# Fitting a nanobody to a heme-binding protein

A glutamate sits midway along a helix of the target, its charged side chain flanked by isoleucine, tyrosine and leucine. This mixed surface belongs to heme-binding protein 1 isoform X1 from Eurytemora carolleeae, and the binder is a 123-residue nanobody. All structures and binding outcomes here are computed, not measured.

Target sequence: MLLLLVLFINSVAGESETAPYQVLKEHDGWEEREFPTTKWISTKVVSKEGVQDSPEHSKAFRKLFNYIDGQNSQGLKIPMTTPVTEKIFLSDSGSNFTMSFYIPSNLQNNPPLPKDSTVFIEERAANKHVHWSKVVSKRFGGRPDDAEYSIQAEELYLLAVRAGLDVSIIPRWTAGYDAPDVVNNRRNEVWLQIRSS

Starting nanobody: QVKLEESGGGSVQAGGSLRLSCAASGHIYRIYKMGWFRQVPGKEREGVARILTRNGKPWYADSVRDRFTISQDNAKNTVYLQMNSLKLEDTAIYYCTLFQFLSGDGDRVEFVWGQGTQVTVSS

Predicted structure:
Amino acid sequence: MLLLLVLFINSVAGESETAPYQVLKEHDGWEEREFPTTKWISTKVVSKEGVQDSPEHSKAFRKLFNYIDGQNSQGLKIPMTTPVTEKIFLSDSGSNFTMSFYIPSNLQNNPPLPKDSTVFIEERAANKHVHWSKVVSKRFGGRPDDAEYSIQAEELYLLAVRAGLDVSIIPRWTAGYDAPDVVNNRRNEVWLQIRSS
Amino acid sequence: QVKLEESGGGSVQAGGSLRLSCAASGHIYRIYKMGWFRQVPGKEREGVARILTRNGKPWYADSVRDRFTISQDNAKNTVYLQMNSLKLEDTAIYYCTLFQFLSGDGDRVEFVWGQGTQVTVSS
Repeated sequence: MLLLLVLFINSVAGESETAPYQVLKEHDGWEEREFPTTKWISTKVVSKEGVQDSPEHSKAFRKLFNYIDGQNSQGLKIPMTTPVTEKIFLSDSGSNFTMSFYIPSNLQNNPPLPKDSTVFIEERAANKHVHWSKVVSKRFGGRPDDAEYSIQAEELYLLAVRAGLDVSIIPRWTAGYDAPDVVNNRRNEVWLQIRSS
Repeated sequence: QVKLEESGGGSVQAGGSLRLSCAASGHIYRIYKMGWFRQVPGKEREGVARILTRNGKPWYADSVRDRFTISQDNAKNTVYLQMNSLKLEDTAIYYCTLFQFLSGDGDRVEFVWGQGTQVTVSS
């Protein structure tokens, strides 16, 4: 009974399989999470004008969608998952970001290879050196643009530092859980990596 | 270390105006953006306004859009927040923020905030 309630809270996506995580600690409006080692299908983008507002965003999405729609070594049609993530680094000349789809659990051991050379299988490893496994996360609604994502990440950073956590403001992660045509009850998140001591 | 000095806070009647200032000094390499957050009593800090230093592009929270204006004086590493048509719900501690690059290749960054300045709006 209680376990099903916890799983429901952690899996707010609609019909799509959601990438796994464990909630380590809940705060008021944000949480600490731990991720297992998982594989994602990814593409890298260099953008001169942001991430969400960039024309390269749609192109990146199409590349990953083509992979799940059969542009892979097995010709498989793979169900869409959530979230869609962007790992974002800022620079003076623009942004570098990696867009990723979670590879469904039944394909995690041996995902089909992409046919597109600009698309790659990325392993997000839970290891001591990278510390991918632990983040802080803040959820918010609506259709955020780049400025709103940036502000939400900064708010999360201040909350985490006040709580005594050593977090990185770069890279910034964004996570989207909803298709473009969903109007209400949208789930967006920002993630910041927790640095180990 | 970079230091942020906030000024211009105080008490004002509803409908009035205040102008906040924030000057950055100390170890400045290359400022990317400056802005303002606020903490309303009993709530978490929230973004109010932000300006990108290079091109002056502003951002505003919906609750202050059309009432607040952020501006900058890059020669002085200073940002201003003009707050017009103040409401009771604008009562908060206002914190200046600064995001800067600490290296030429952009792999090191710093995000800092000031000590805050109190704004109190009364009826």

Numbering is sequential along each chain and follows no antibody scheme. The glutamate is target E154, initially salt-bridged to binder K33. The binder's F37, W59, F111 and W113 lie along the same helix, while its R30, Y32 and F101 meet target L90 to D92. Each mutant is made from the best design so far, the incumbent, and compared with it.

## 1. F111Y

Once F111Y is made, the binder is predicted to grip the target more loosely than the incumbent does. In CDR3, F111 rests against target E154, Y157 and L158. Tyrosine keeps the first two but trades L158 for I169, suggesting that the ring moves to accommodate its hydroxyl. The starting design stays.

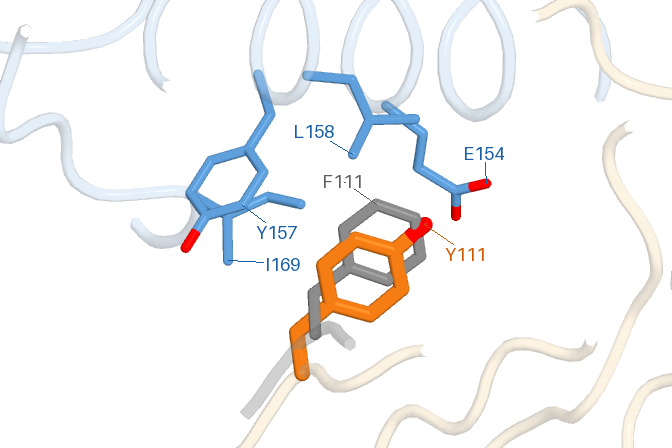
F111Y beside target E154, Y157, L158 and I169, with the old side chain gray, the new one orange and target residues blue. These views use one predicted model apiece and draw its polar contacts as dashes; only those that persist from model to model count as bonds in the text.

## 2. R54K

After R54K, the predicted affinity is higher. This CDR2 position only grazes target D92 with either side chain, and both are positive. Elsewhere, binder F37 gains a hydrophobic contact with target I151, which may help, although the local contacts do not explain the improvement. R54K is carried forward.

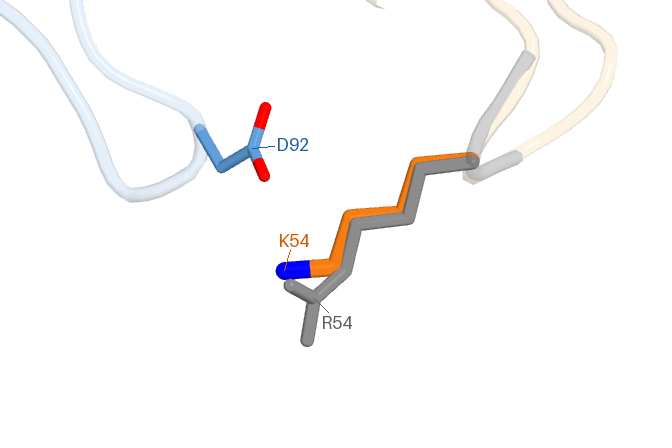
R54K near target D92.

## 3. Y32H/F111R

Basically, Y32H/F111R pushes predicted binding far downward. In the incumbent, Y32 of CDR1 leans on target L90, and F111 covers the helix around target Y157. The mutant cannot be placed reliably, so its contacts are unknown. Both substitutions bring more polar groups to hydrophobic neighbors, and either could be responsible. Neither is kept.

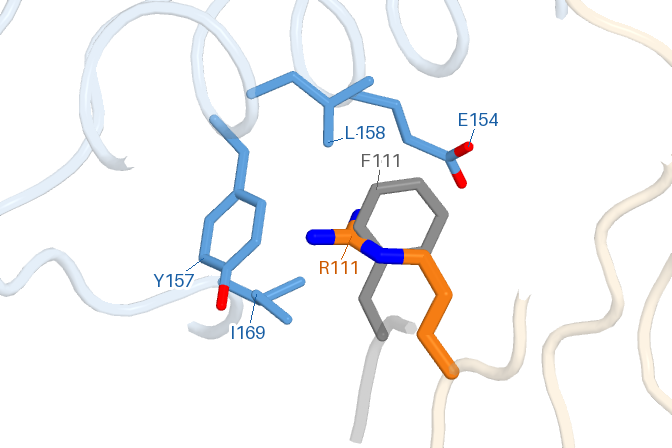
F111R with target E154, Y157, L158 and I169.

## 4. F111Y

Once F111Y is made in the K54 background, the binder is expected to hold the target far more loosely than the incumbent does. The ring again leaves target L158 for I169. Its hydroxyl finds no hydrogen bond to the target, and burying an unpaired polar group is generally costly. F111 stays.

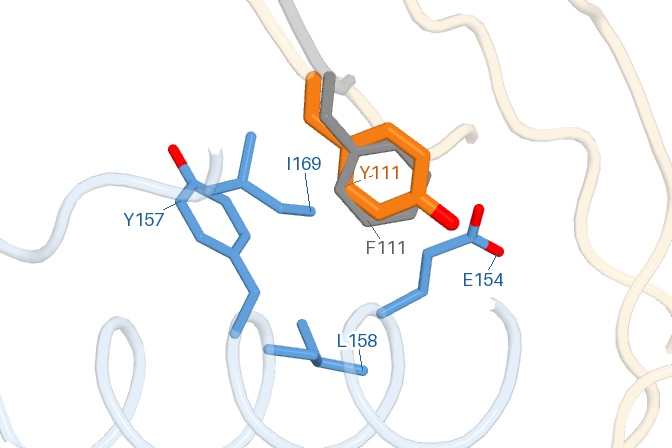
F111Y among target E154, Y157, L158 and I169.

## 5. R50Y/F111V

After R50Y/F111V, the computed affinity is much lower, and no dependable arrangement emerges. Binder R50, in CDR2, only brushes target A147 and I151 in the incumbent. Valine is probably too short to cover the helix as F111 does, but its effect cannot be separated from that of replacing arginine with a neutral ring. The pair is dropped.

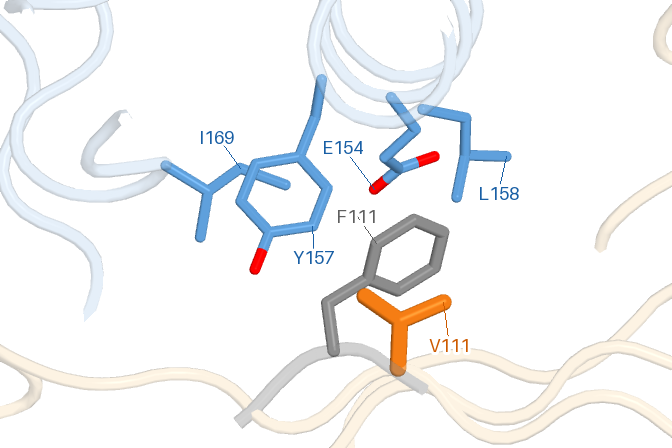
F111V facing target E154, Y157, L158 and I169.

## 6. R30T/F111Y

R30T/F111Y sends modelled binding sharply downward, leaving the binder's position uncertain. Threonine is short and neutral, so it cannot reproduce the salt bridge between R30 of CDR1 and target D92. However, F111Y alone already does badly in this background, so the cost of R30T is unclear. The incumbent stands.

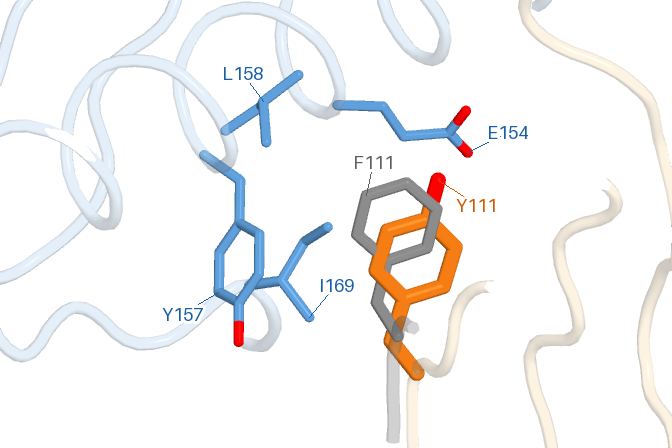
F111Y alongside target E154, Y157, L158 and I169.

## 7. R50M/W59L

With R50M/W59L, the predicted grip is far looser, and the mutant has no trustworthy placement. In the incumbent's CDR2, W59 lies over target A147 and I151, which R50 just reaches. Leucine offers less surface than tryptophan, and methionine removes a positive charge near an acidic helix. Either loss could matter, and both substitutions are discarded.

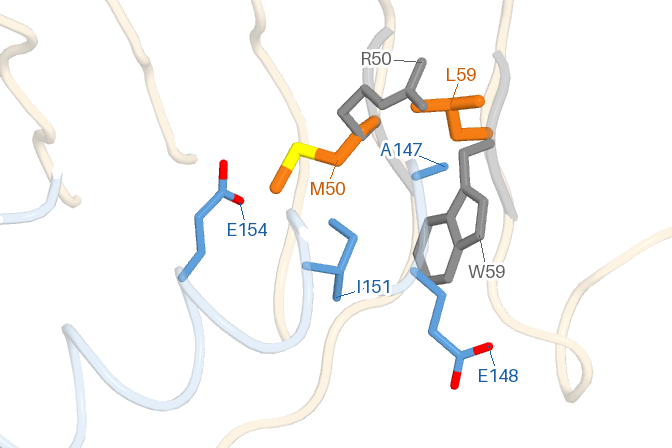
R50M/W59L laid onto the earlier design's pose, with target A147, E148, I151 and E154.

## 8. F99L/D105V

After F99L/D105V, both in CDR3, the modelled affinity is higher. Binder F99 sits against target I169 and I170, whereas the smaller leucine only skims E154 and I169. Position 105 has no lasting target contact before or after, but nearby binder D107 now meets target F89. The loop may settle more comfortably, though neither substitution can be credited alone. Both join the incumbent.

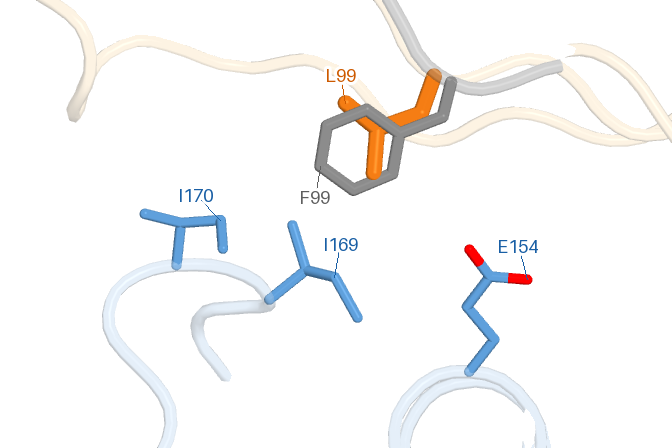
F99L near target E154, I169 and I170.

## 9. K33W/V109S

Basically, K33W/V109S drives predicted binding steeply downward, with no reliable complex to inspect. In the incumbent, K33 of CDR1 hydrogen-bonds to target S150 and pairs with E154, while V109 of CDR3 touches target I170. Tryptophan may be too bulky here, or serine may give up useful hydrophobic contact. Neither is retained.

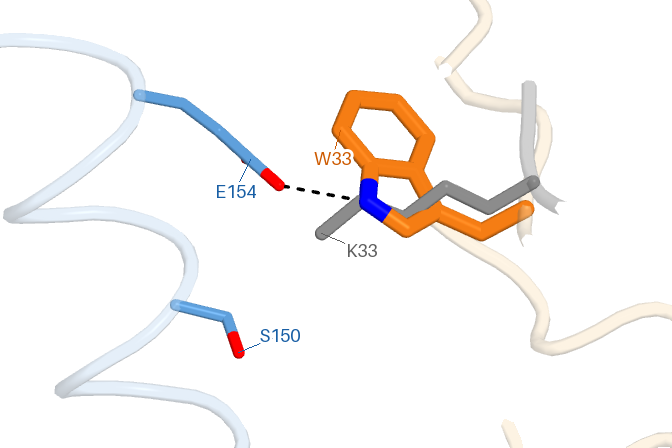
K33W beside target S150 and E154.

## 10. F101W

Once F101W is made, the binder is predicted to hold on more loosely. Either ring at this CDR3 position lies against target L90 and S91, so the contacts do not explain the decline. The larger indole reaches no new partner, and F101 stays.

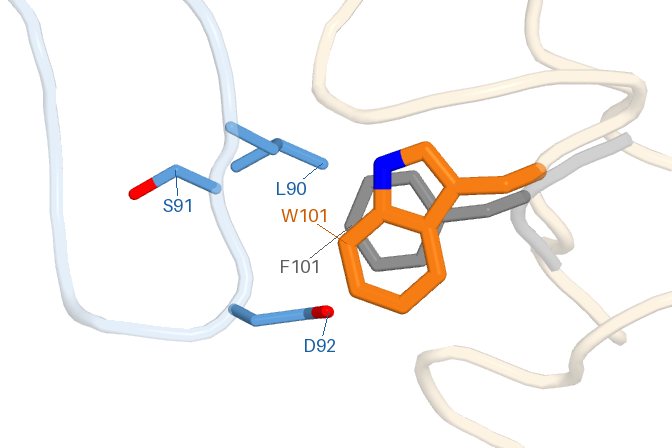
F101W with target L90, S91 and D92.

## 11. K33I/F111Y

After K33I/F111Y, the expected affinity is higher. Binder position 33 gives up its hydrogen bond to target S150 and its salt bridge with E154, and the isoleucine nestles against I151 and E154. Binder Y111 hydrogen-bonds to target E154 and keeps the phenylalanine's contacts with E154, Y157 and L158, though not I169.

The whole binder shifts. Its Y32 gains hydrogen bonds to target S150 and R172, and its R50 settles against I151. In the framework, F37 loses target E154 and E155, and E44 loses target L159.

Why might tyrosine suit this mutant when it did not suit earlier ones? Plausibly, removing the lysine frees the glutamate to accept the hydroxyl's hydrogen bond. This is an inference, since K33I is not tested alone and CDR3 has also changed in the meantime. Both substitutions are carried forward.

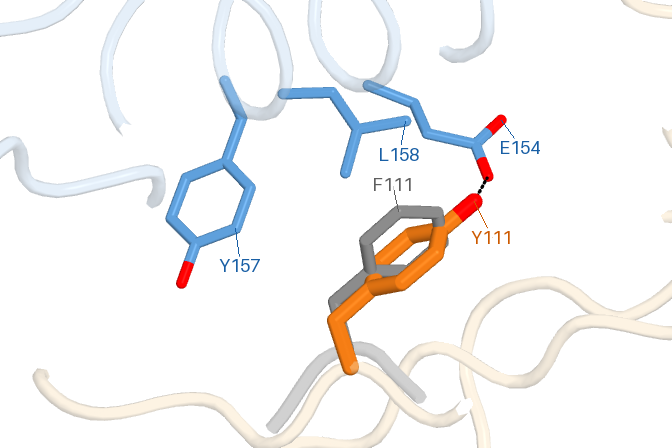
F111Y with target E154, Y157 and L158, the old binder laid onto the new pose.

## 12. Y32R

Y32R pushes computed binding far downward, and the binder's placement becomes unreliable. In the incumbent, Y32 touches target L90 while hydrogen-bonding to S150 and R172. Arginine removes the ring and would bring a positive charge near target R172, so lost packing and repulsion are both plausible causes. Y32 stays.

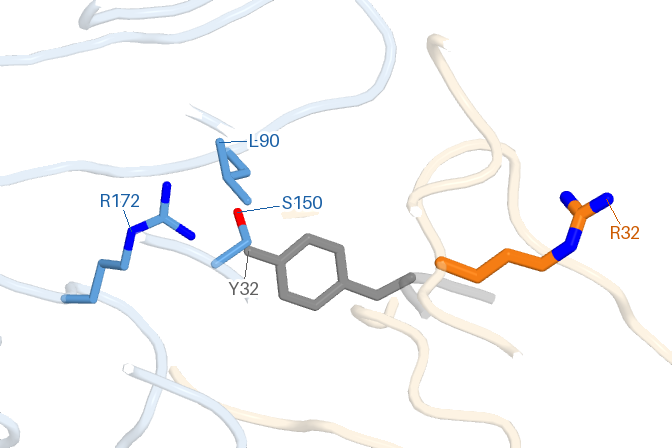
Y32R near target L90, S150 and R172.

## 13. L52F/Y111F

Once L52F/Y111F is made, the modelled grip is much looser, with no convincing bound arrangement. Binder L52, in CDR2, fits against target A147 and S150, where phenylalanine might crowd the helix. Y111F deletes the hydroxyl that bonds to target E154. The two effects cannot be separated, and the incumbent is unchanged.

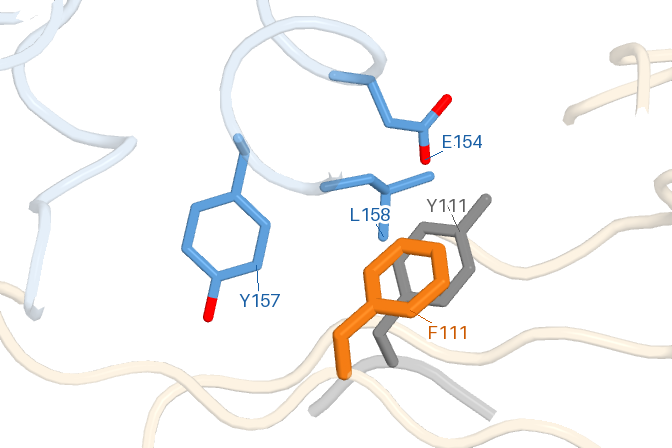
Y111F facing target E154, Y157 and L158.

## 14. I33K/K54R

After I33K/K54R, the predicted affinity is far lower. Binder K33 recovers its hydrogen bond to target S150 and its salt bridge with E154. The incumbent's K54 rests on target D92 and hydrogen-bonds to the backbone of S91 and D92, whereas arginine merely brushes target K48 and D92.

The binder shifts, and its F37 and E44 regain the contacts lost in mutant 11. Meanwhile its Y32 loses the bonds to target S150 and R172, and its R50 loses a salt bridge with E154. Lysine at position 33 may compete with other binder groups for the glutamate, though K54R could share the blame. Neither reversion is kept.

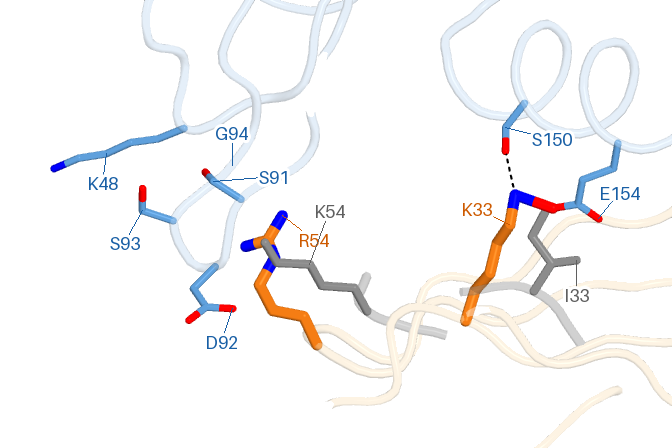
I33K/K54R with target K48, S91, D92, S93, G94, S150 and E154.

## 15. R30N/L99H

Basically, R30N/L99H pushes expected binding a long way down, and the complex is too uncertain to read. Asparagine cannot replace binder R30's salt bridge with target D92. Histidine introduces a polar ring where binder L99 lightly touches target E154 and I169. Either could hurt, and the pair is rejected.

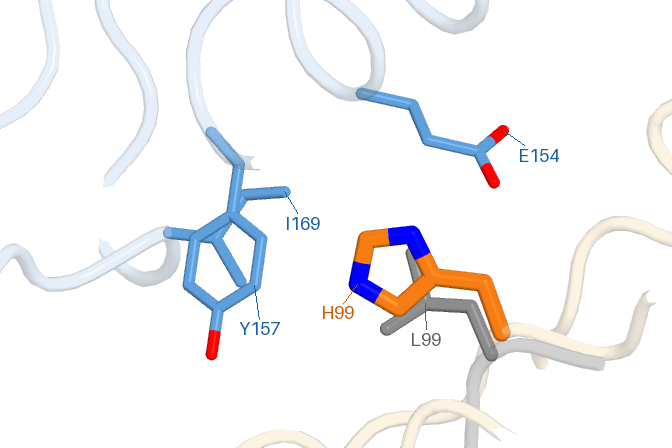
L99H near target E154, Y157 and I169.

## What the target wants from a binder

The best design is mutant 11, which carries K33I/R54K/F99L/D105V/F111Y. It is predicted to bind far better than the starting nanobody, and its interface is modelled with confidence.

Final sequence: QVKLEESGGGSVQAGGSLRLSCAASGHIYRIYIMGWFRQVPGKEREGVARILTKNGKPWYADSVRDRFTISQDNAKNTVYLQMNSLKLEDTAIYYCTLLQFLSGVGDRVEYVWGQGTQVTVSS

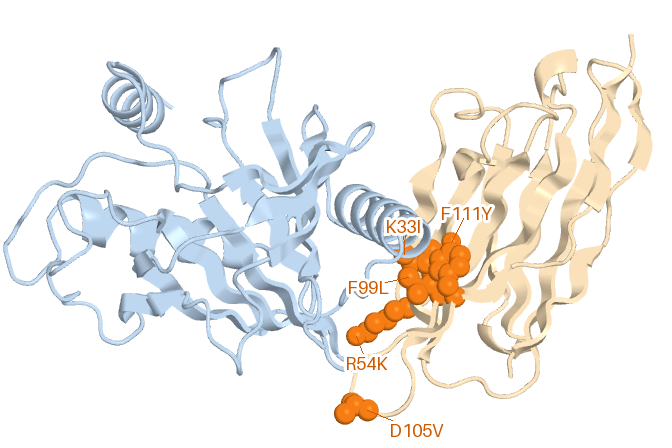
The final complex, with the target pale blue, the binder pale orange and side chains that differ from the start as orange spheres.

The predictions favor surrounding target E154 with complementary binder residues: hydrophobic I33 against its flank, Y111 donating a hydrogen bond and R50 supplying positive charge. Along the same helix they favor nonpolar cover, with binder L52 on A147, W59 on I151, V109 on Y157, and F37, Y111 and W113 on L158. Binder F101 now rests on target I169 and I170.

Around this core, the favored binder keeps tyrosine at 32 to link target L90, S150 and R172, and lysine at 54 to reach the backbone of S91 and D92. Opposite charges complete the interface: binder R30 pairs with target D92, K57 with D53 and D145, R108 with D166, and E44 with R162. These salt bridges are not tested individually, and binder L99 and V105 are supported only as a pair.

The predictions disfavor arginine at binder position 32 and, in the earlier pose, tryptophan at 101. Mutants lacking an aromatic ring at 59 or 111 also fare badly, though each carries a second substitution. Above all, they argue against combining Y111 with K33: every mutant with both loses to its incumbent, so these two positions are best chosen together.